Our target is the Bacillales DNA mismatch repair protein MutT.

Target sequence: MSIIVGTGAVVQDADGRVLLLLRGKDPEMNKWSIPGGKVDPYETSQNAIVREVEEETGLRVQIERLLCIDETIRPEQEQHLLSLIYLVQAVSGEPENREPQKHAQMRWFAANELPPAAEIASFSQQALTLAFKQTESPIQPS

Starting minibinder sequence: SRGENMTPEERREYVRRLVEKTVESVEIFAGYSDDREEYEMLIKVLAKSIRKELREVFPAHPELADEAAEEFRRRAAEELARR

This is the structural model for those sequences.
């Protein structure tokens, strides 16, 4: 059994707002999530996240730091996914929902404007917590 | 628990296979990263994952989780040193 490597990004603007995508398909339809995707063959995870954010949103980004590595194991599907999640800064481009068949909306949120946790995809909840805490990684689940 | 009816030999094999598969994951990950910080975080995440699984599978043998995680860390460090 082999791992699959994925990636995701908390995309920030100059005001510290984060960009979320409203999922238009299952799993977790109608929940807000961070941009991301699978890492391609012969591609580092850092290059993959820059590519994925541009493909989904039109934004060019610069990686600030690694926030966490998320692990998802689904034994009945023989799936073991490791996702590197980065904090990235939007540096140029016009934000645009470039995959409307997958994402019903794209919206910027300040920290005090985030949707309730129940409306955020489970994968994205930890990443958002870490992005707003500055320098420390929380250990406990919410 | 899932491991409650295992013989001592079956339990040792379960732990050995878990550590082996986890080291293989580090080897695969190396194709997607050349960043030391990403490797260090991966090793911590996977060691924690080993502890969580073994505490769930073998709650009557709590020492196995830490022993396996330490063995994984040693083997992962050896794999990274070869690069």
């Amino acid at each position: 059994m082999s791992i699959i490597v994925g990636t995701g990004a908390v995309v920030q603007d100059a005001d510290g707002r984060v960009l979320l995508l409203l999922r238009g398909k299952d799993p977790e339809m109608n929940k807000w999530s961070i941009p991301g995707g699978k890492v391609d063959p012969y591609e580092t995870s850092q290059n993959a996240i820059v590519r994925e954010v541009e493909e989904e949103t039109g934004l060019r980004v610069q990686i600030e730091r690694l926030l966490c590595i998320d692990e998802t194991i689904r034994p009945e599907q023989e799936q073991h996914l490791l996702s590197l999640i980065y904090l990235v800064q939007a540096v140029s481009g016009e934000p645009e929902n470039r995959e409307p068949q997958k994402h019903a909306q794209m919206r910027w949120f300040a920290a005090n404007e985030l949707p309730p946790a129940a409306e955020i995809a489970s994968f994205s909840q930890q990443a958002l917590t870490l992005a707003f805490k500055q320098t420390e990684s929380p250990i406990q689940p919410s | 628990s899932r491991g409650e009816n295992m013989t001592p030999e079956e339990r040792r094999e379960y732990v050995r296979r878990l550590v082996e598969k986890t080291v293989e994951s580090v080897e695969i990950f190396a194709g997607y990263s050349d960043d030391r910080e990403e490797y260090e975080m991966l090793i911590k995440v996977l060691a924690k994952s080993i502890r969580k699984e073994l505490r769930e599978v073998f709650p009557a043998h709590p020492e196995l989780a830490d022993e396996a995680a330490e063995e994984f860390r040693r083997r992962a460090a050896e794999e990274l040193a070869r690069r």

Every structure and binding effect we discuss is computed, and none is measured.

## Mutant 1

Against the starting design, our first parent, L46I+K48Q+S49R+E53I is predicted to make a far poorer binder. In the parent's second helix, Leu46 rests against the target's Leu82 and Ser49 hydrogen-bonds to its Glu71, while Lys48 and Glu53 have no lasting contact. The mutant cannot be placed reliably on the target, so we can't tell which mutation does the damage. We keep the parent.

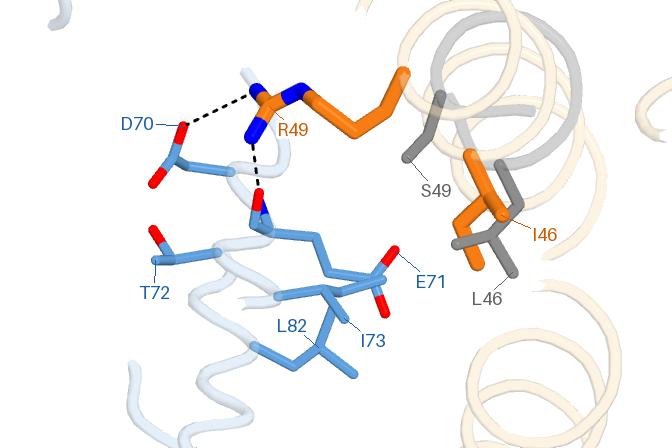
S49R and L46I near target Glu71, Ile73 and Leu82, with old side chains in gray, new ones in orange and target residues in blue. Each close-up shows one of several predicted models, with close polar atoms joined by dashes; the description keeps to bonds found in a majority of the models.

## Mutant 2

Next we assess D35E+E38K+L42A+V45R, and it is predicted to fall far short of the parent. The parent's Glu38, on helix 2, hydrogen-bonds to target Gln46 and Tyr86, and its loop residue Asp35 also bonds to Gln46. Binder Leu42 covers target Ile69 and Leu82, while Val45 only grazes the surface. No convincing complex emerges for the mutant, plausibly because lysine cannot accept glutamate's hydrogen bonds and alanine cannot fill leucine's space.

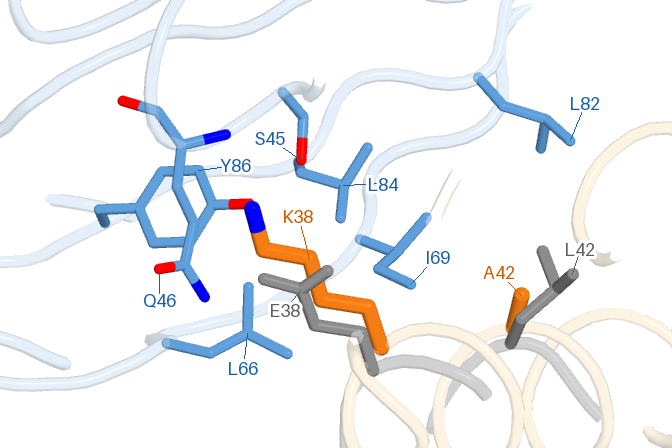
E38K and L42A, laid onto the parent's pose, near target Gln46, Ile69, Leu82 and Tyr86.

## Mutant 3

With S1G+S33T+M41Q+L42I, the binder is expected to grip the target far worse. Its loop serines have no steady contact, but Met41 lies across target Leu66, Cys68 and Ile69. Glutamine brings a polar amide to that greasy patch, and isoleucine next door moves a branch closer to the backbone. Either could spoil the fit, though without a trustworthy mutant complex that remains an inference.

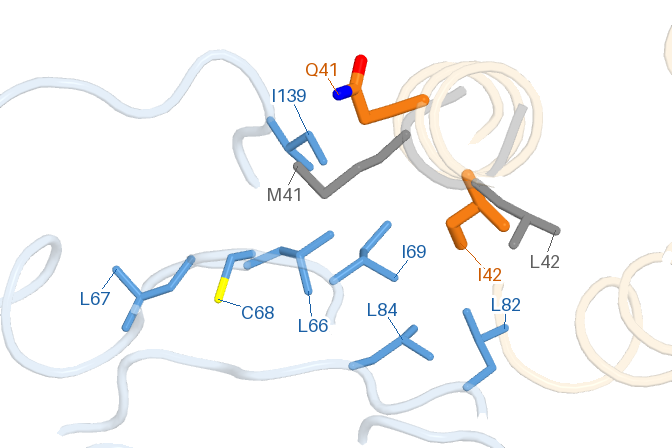
M41Q and L42I beside target Leu66, Cys68, Ile69 and Leu82.

## Mutant 4

Our model suggests that S25A+F29V severely hinders recognition of the target. We are now on helix 1, where the parent's Ser25 meets target Ile3 and its Phe29 leans on target Leu84. Both replacements are smaller, and the binder no longer settles into a clear position. Perhaps this version of the helix cannot spare the contact area, but we can't separate the two mutations.

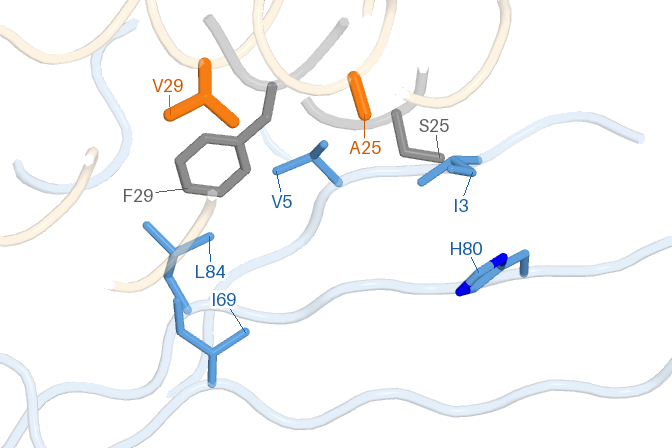
F29V and S25A near target Ile3, Val5 and Leu84.

## Mutant 5

Compared with the parent, Y32Q+D35M+E38N is predicted to leave us a much poorer binder. The parent's Tyr32 lies against target Val5, and its backbone hydrogen-bonds to that of target Ser45. Glutamine removes the ring, methionine gives up Asp35's bond to target Gln46, and asparagine may be too short to reach Glu38's partners. The mutant's placement is uncertain, and any of these losses could contribute.

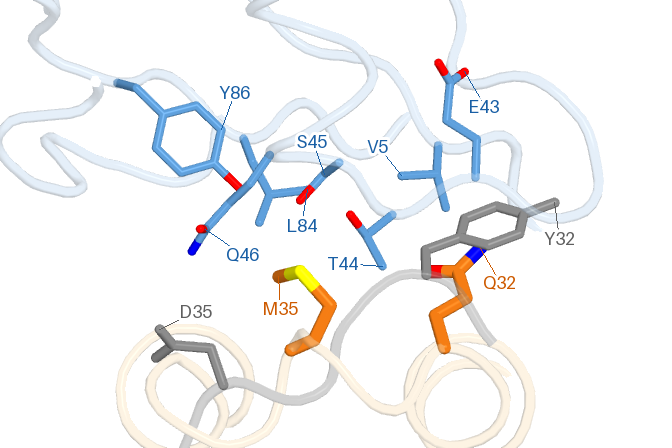
Y32Q and D35M, superimposed on the parent's pose, near target Val5, Ser45 and Gln46.

## Mutant 6

We assess T22N+G31N, and the binder is predicted to outperform the parent. Both positions are on helix 1, and neither makes steady contact with the target before or after, so the contacts don't explain the gain. We carry both asparagines forward in the new parent.

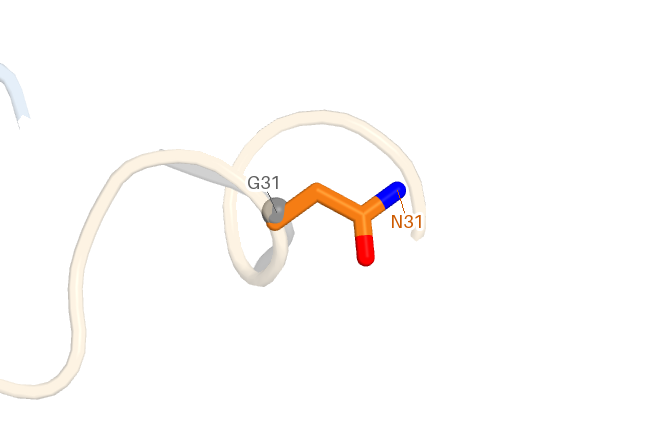
G31N on the binder, with no target residue close enough to be drawn.

## Mutant 7

With S25W+Y32D+M41E+L46K, the modelled grip on the target is far worse. In this parent, Tyr32 contacts target Val5 and Val39, Met41 spans target Leu66 through Ile69, and Leu46 brushes target Glu71 and Leu82. The mutant puts charges against these largely nonpolar surfaces, where shedding water is probably costly. Tryptophan may also crowd target Ile3. No dependable complex is available to test either idea.

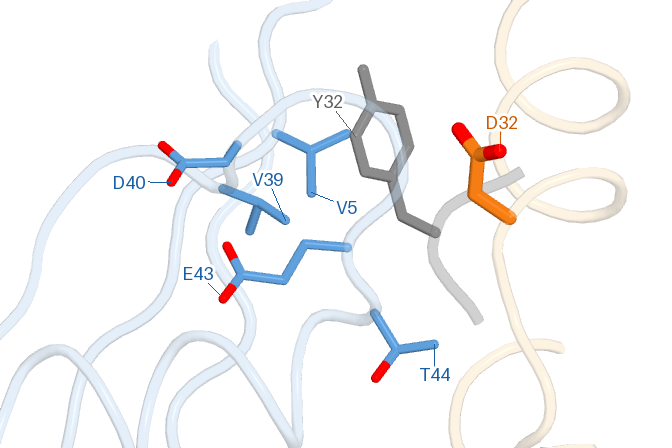
Y32D, laid onto the parent's pose, near target Val5, Val39, Asp40 and Glu43.

## Mutant 8

Our model suggests that E37V+S49R has little effect on recognition. Binder position 37 skims target Leu66 with either side chain. At 49, arginine trades serine's hydrogen bond to target Glu71 for a salt bridge and also reaches target Ile73. Why no gain? Possibly the price of desolvating and ordering a long, charged side chain cancels the benefit. Neither mutation is kept.

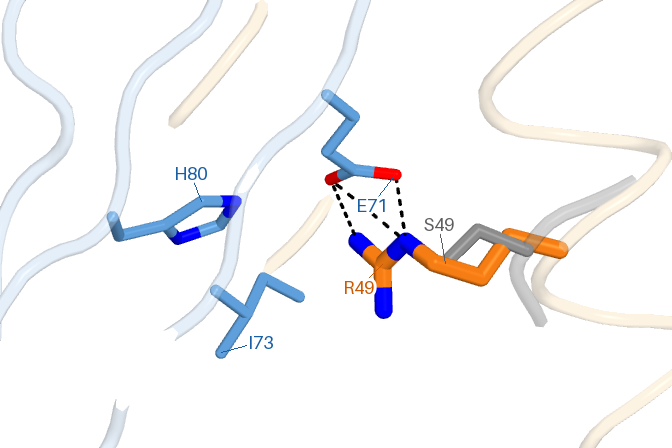
S49R with target Glu71, Ile73 and His80.

## Mutant 9

Against the parent, K21Y+Y32L+V45F+S49H is predicted to give a far weaker binder. The parent's Lys21 lightly touches target Met1 and His80, as its Val45 does target Ile69 and Glu71, and both become bulky aromatics. Meanwhile the binder loses its flat ring at 32 and its hydrogen-bonding serine at 49. Poor shape matching is a reasonable guess, but the mutant has no well-defined position to inspect.

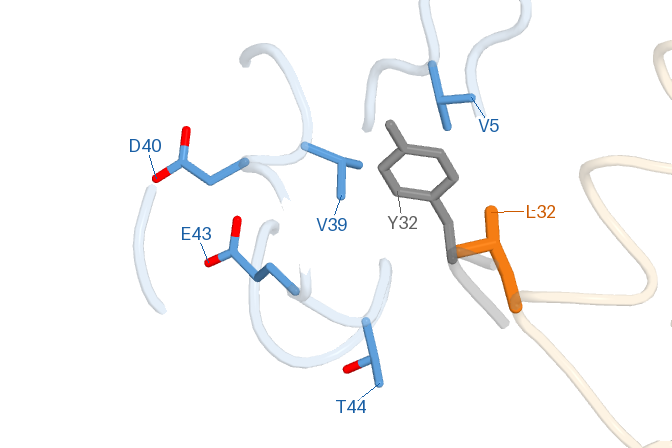
Y32L near target Val5, Val39 and Glu43.

## Mutant 10

When we assess I28S+Y32R, the prediction is that it badly underperforms the parent. Binder Ile28 sits against target Ile3, and one helical turn along, Tyr32 covers target Val5 and Val39. A small polar serine and a flexible, charged arginine seem poor substitutes on those hydrophobic side chains. Even with acidic target residues near the arginine, no credible complex appears.

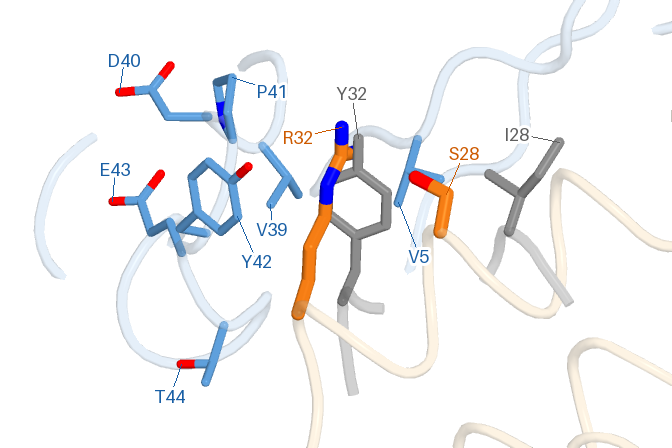
Y32R and I28S, with target Val5, Val39, Asp40 and Glu43.

## Mutant 11

With K21H+Y32H, the binder is expected to grip about as well as the parent. Its His21 nestles against target Met1, Ile3 and His80 and hydrogen-bonds to His80, where lysine made only glancing contact. Its His32 keeps tyrosine's contacts and adds a hydrogen bond to the backbone of target Glu43. Binder Glu24 now meets Ile3 too. Histidine appears to fit both sites, yet the added contacts bring no clear predicted gain, and the parent stays.

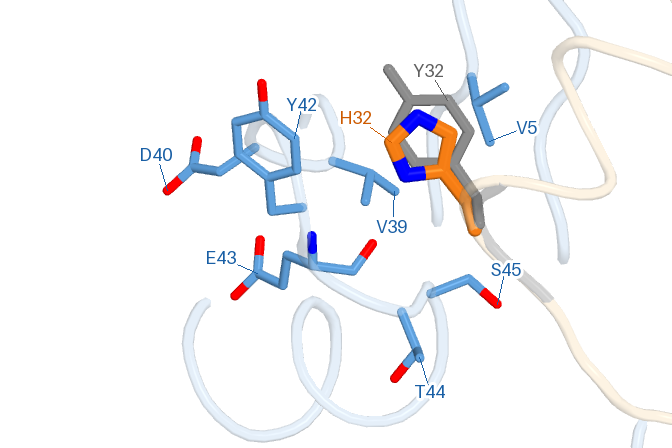
Y32H among target Val5, Val39, Glu43 and Ser45.

## Mutant 12

Our model suggests that S25A+I28T+F29V+Y32H enhances recognition of the target. Binder Ala25 lightly touches target Ile3, His80 and Leu82, and Thr28 preserves the Ile3 contact. Val29 meets target Leu82, whereas phenylalanine lay against Ile69 and Leu84. His32 again adds its bond to the target's Glu43 backbone.

Remember that S25A+F29V alone was predicted to be very harmful in the starting design. Here it comes with Thr28, His32 and the two asparagines, so its effect seems to depend on context. Perhaps the smaller side chains let the helix seat well as a set. All four mutations go into the new parent.

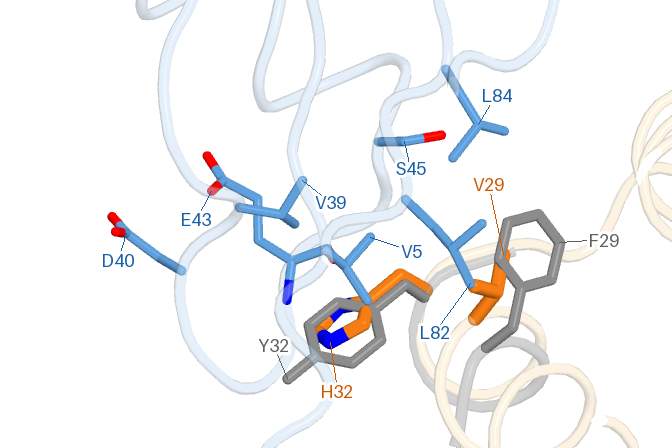
Y32H and F29V with target Val5, Val39, Glu43, Leu82 and Leu84.

## Mutant 13

Relative to that parent, K21H+E24K+E53R is predicted to make a better binder. Lys21 only skimmed target Ile73 and His80, while His21 fits against target Met1, Ile3 and His80, with a hydrogen bond to the last. Binder Lys24 lies more fully on Ile3 than glutamate did, and Leu46 now rests on target Leu82. Position 53 has no steady contact either way. His21 is a tempting explanation, but it also appeared in mutant 11 without a gain, and nothing isolates it. We carry all three forward.

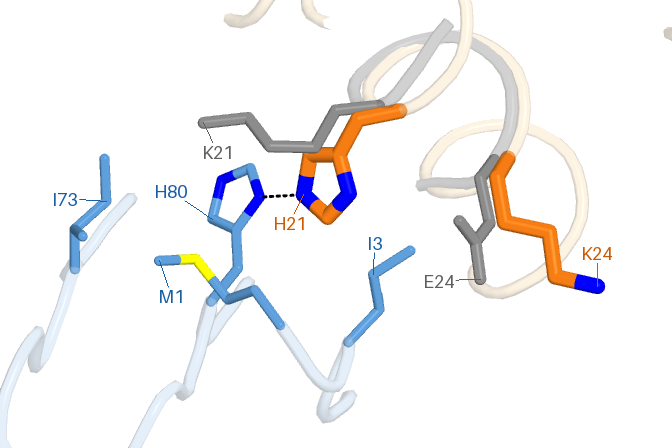
K21H and E24K near target Met1, Ile3, Ile73 and His80.

## Mutant 14

We assess K24E+T28K+K44E, and the computed performance is much like the parent's. Binder positions 24 and 28 both stay against target Ile3, and position 44 still has no lasting contact. The carbon stems of glutamate and lysine can probably serve that isoleucine while their charges stay in water. The parent is retained.

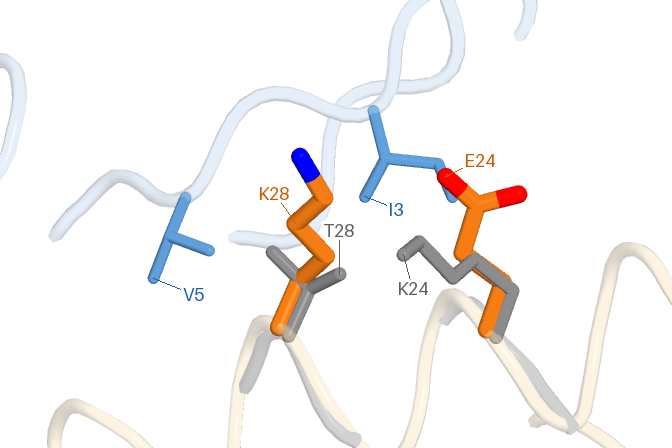
T28K and K24E beside target Ile3 and Val5.

## Mutant 15

With A25E+E38S+M41L, the predicted grip is far worse. The parent's small Ala25 sits against target Ile3, where glutamate adds bulk and charge. Serine at 38 is probably too short to bridge target Gln46 and Tyr86, and branched leucine may not follow the target's Leu66 to Ile69 stretch as methionine does. The complex is too uncertain for us to divide the blame.

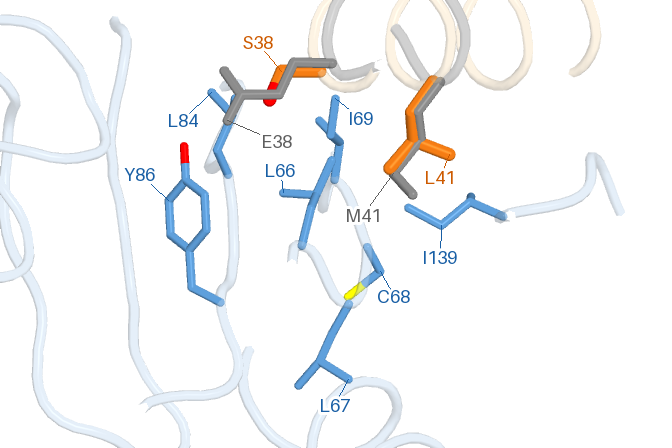
E38S and M41L, overlaid on the parent's pose, near target Leu66, Cys68, Ile69 and Tyr86.

## Mutant 16

Our model suggests that H21I+E38L greatly hinders recognition. Binder Ile21 keeps target Ile3 but loses Met1 and His80. Leu38 keeps target Leu66 but loses Leu84 and the hydrogen-bond partners Gln46 and Tyr86. Elsewhere, the binder's Thr28, Val29 and Leu46 lose their packing too. This suggests that one or both of the polar side chains hold the helices in register, which a purely hydrophobic replacement fails to do. We keep the parent.

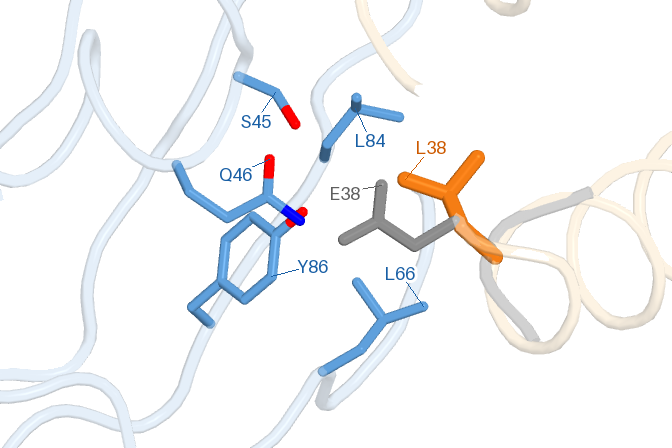
E38L with target Gln46, Leu66, Leu84 and Tyr86.

## What the predictions favor

The best design is mutant 13, which carries K21H+T22N+E24K+S25A+I28T+F29V+G31N+Y32H+E53R relative to the start. It is predicted to bind far better than the starting design, with a confidently modelled interface.

Final sequence: SRGENMTPEERREYVRRLVEHNVKAVETVANHSDDREEYEMLIKVLAKSIRKRLREVFPAHPELADEAAEEFRRRAAEELARR

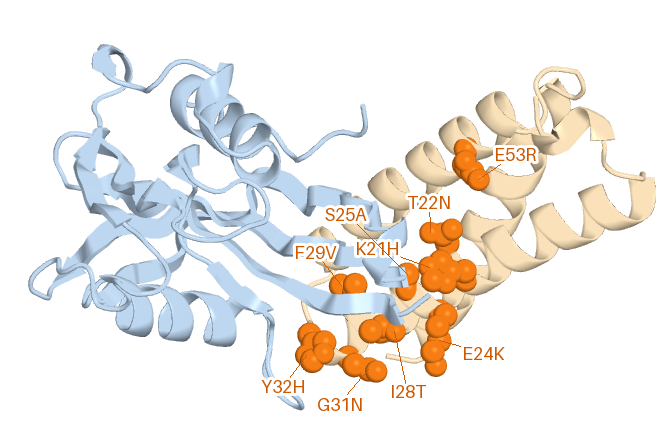
The whole final complex, with the target in pale blue, the binder in pale orange and side chains that differ from the start as orange spheres.

The predictions favor two helices covering the target's hydrophobic strands, with hydrogen bonds around the edges. On binder helix 1, they favor histidine at 21, facing target His80, and a flat ring at 32, over target Val5 and Val39. Tyrosine and histidine both serve there, and histidine also reaches the Glu43 backbone. Between them, compact Ala25 and Val29 suit target Ile3 and Leu82, but only in suitable company. Positions 24 and 28 seem more forgiving, provided they still reach Ile3.

On helix 2, the predictions favor the original residues: Glu38 to bond with target Gln46 and Tyr86, flexible Met41 along Leu66 to Ile69, and leucines at 42 and 46 against Ile69 and Leu82. At 49, either serine or arginine can partner target Glu71.

They argue against replacing Glu38, Met41 or those leucines, removing the ring at 32, or putting bulk or charge at 25. Each warning comes from mutations made in combination, so it identifies a likely risk without proving a single cause.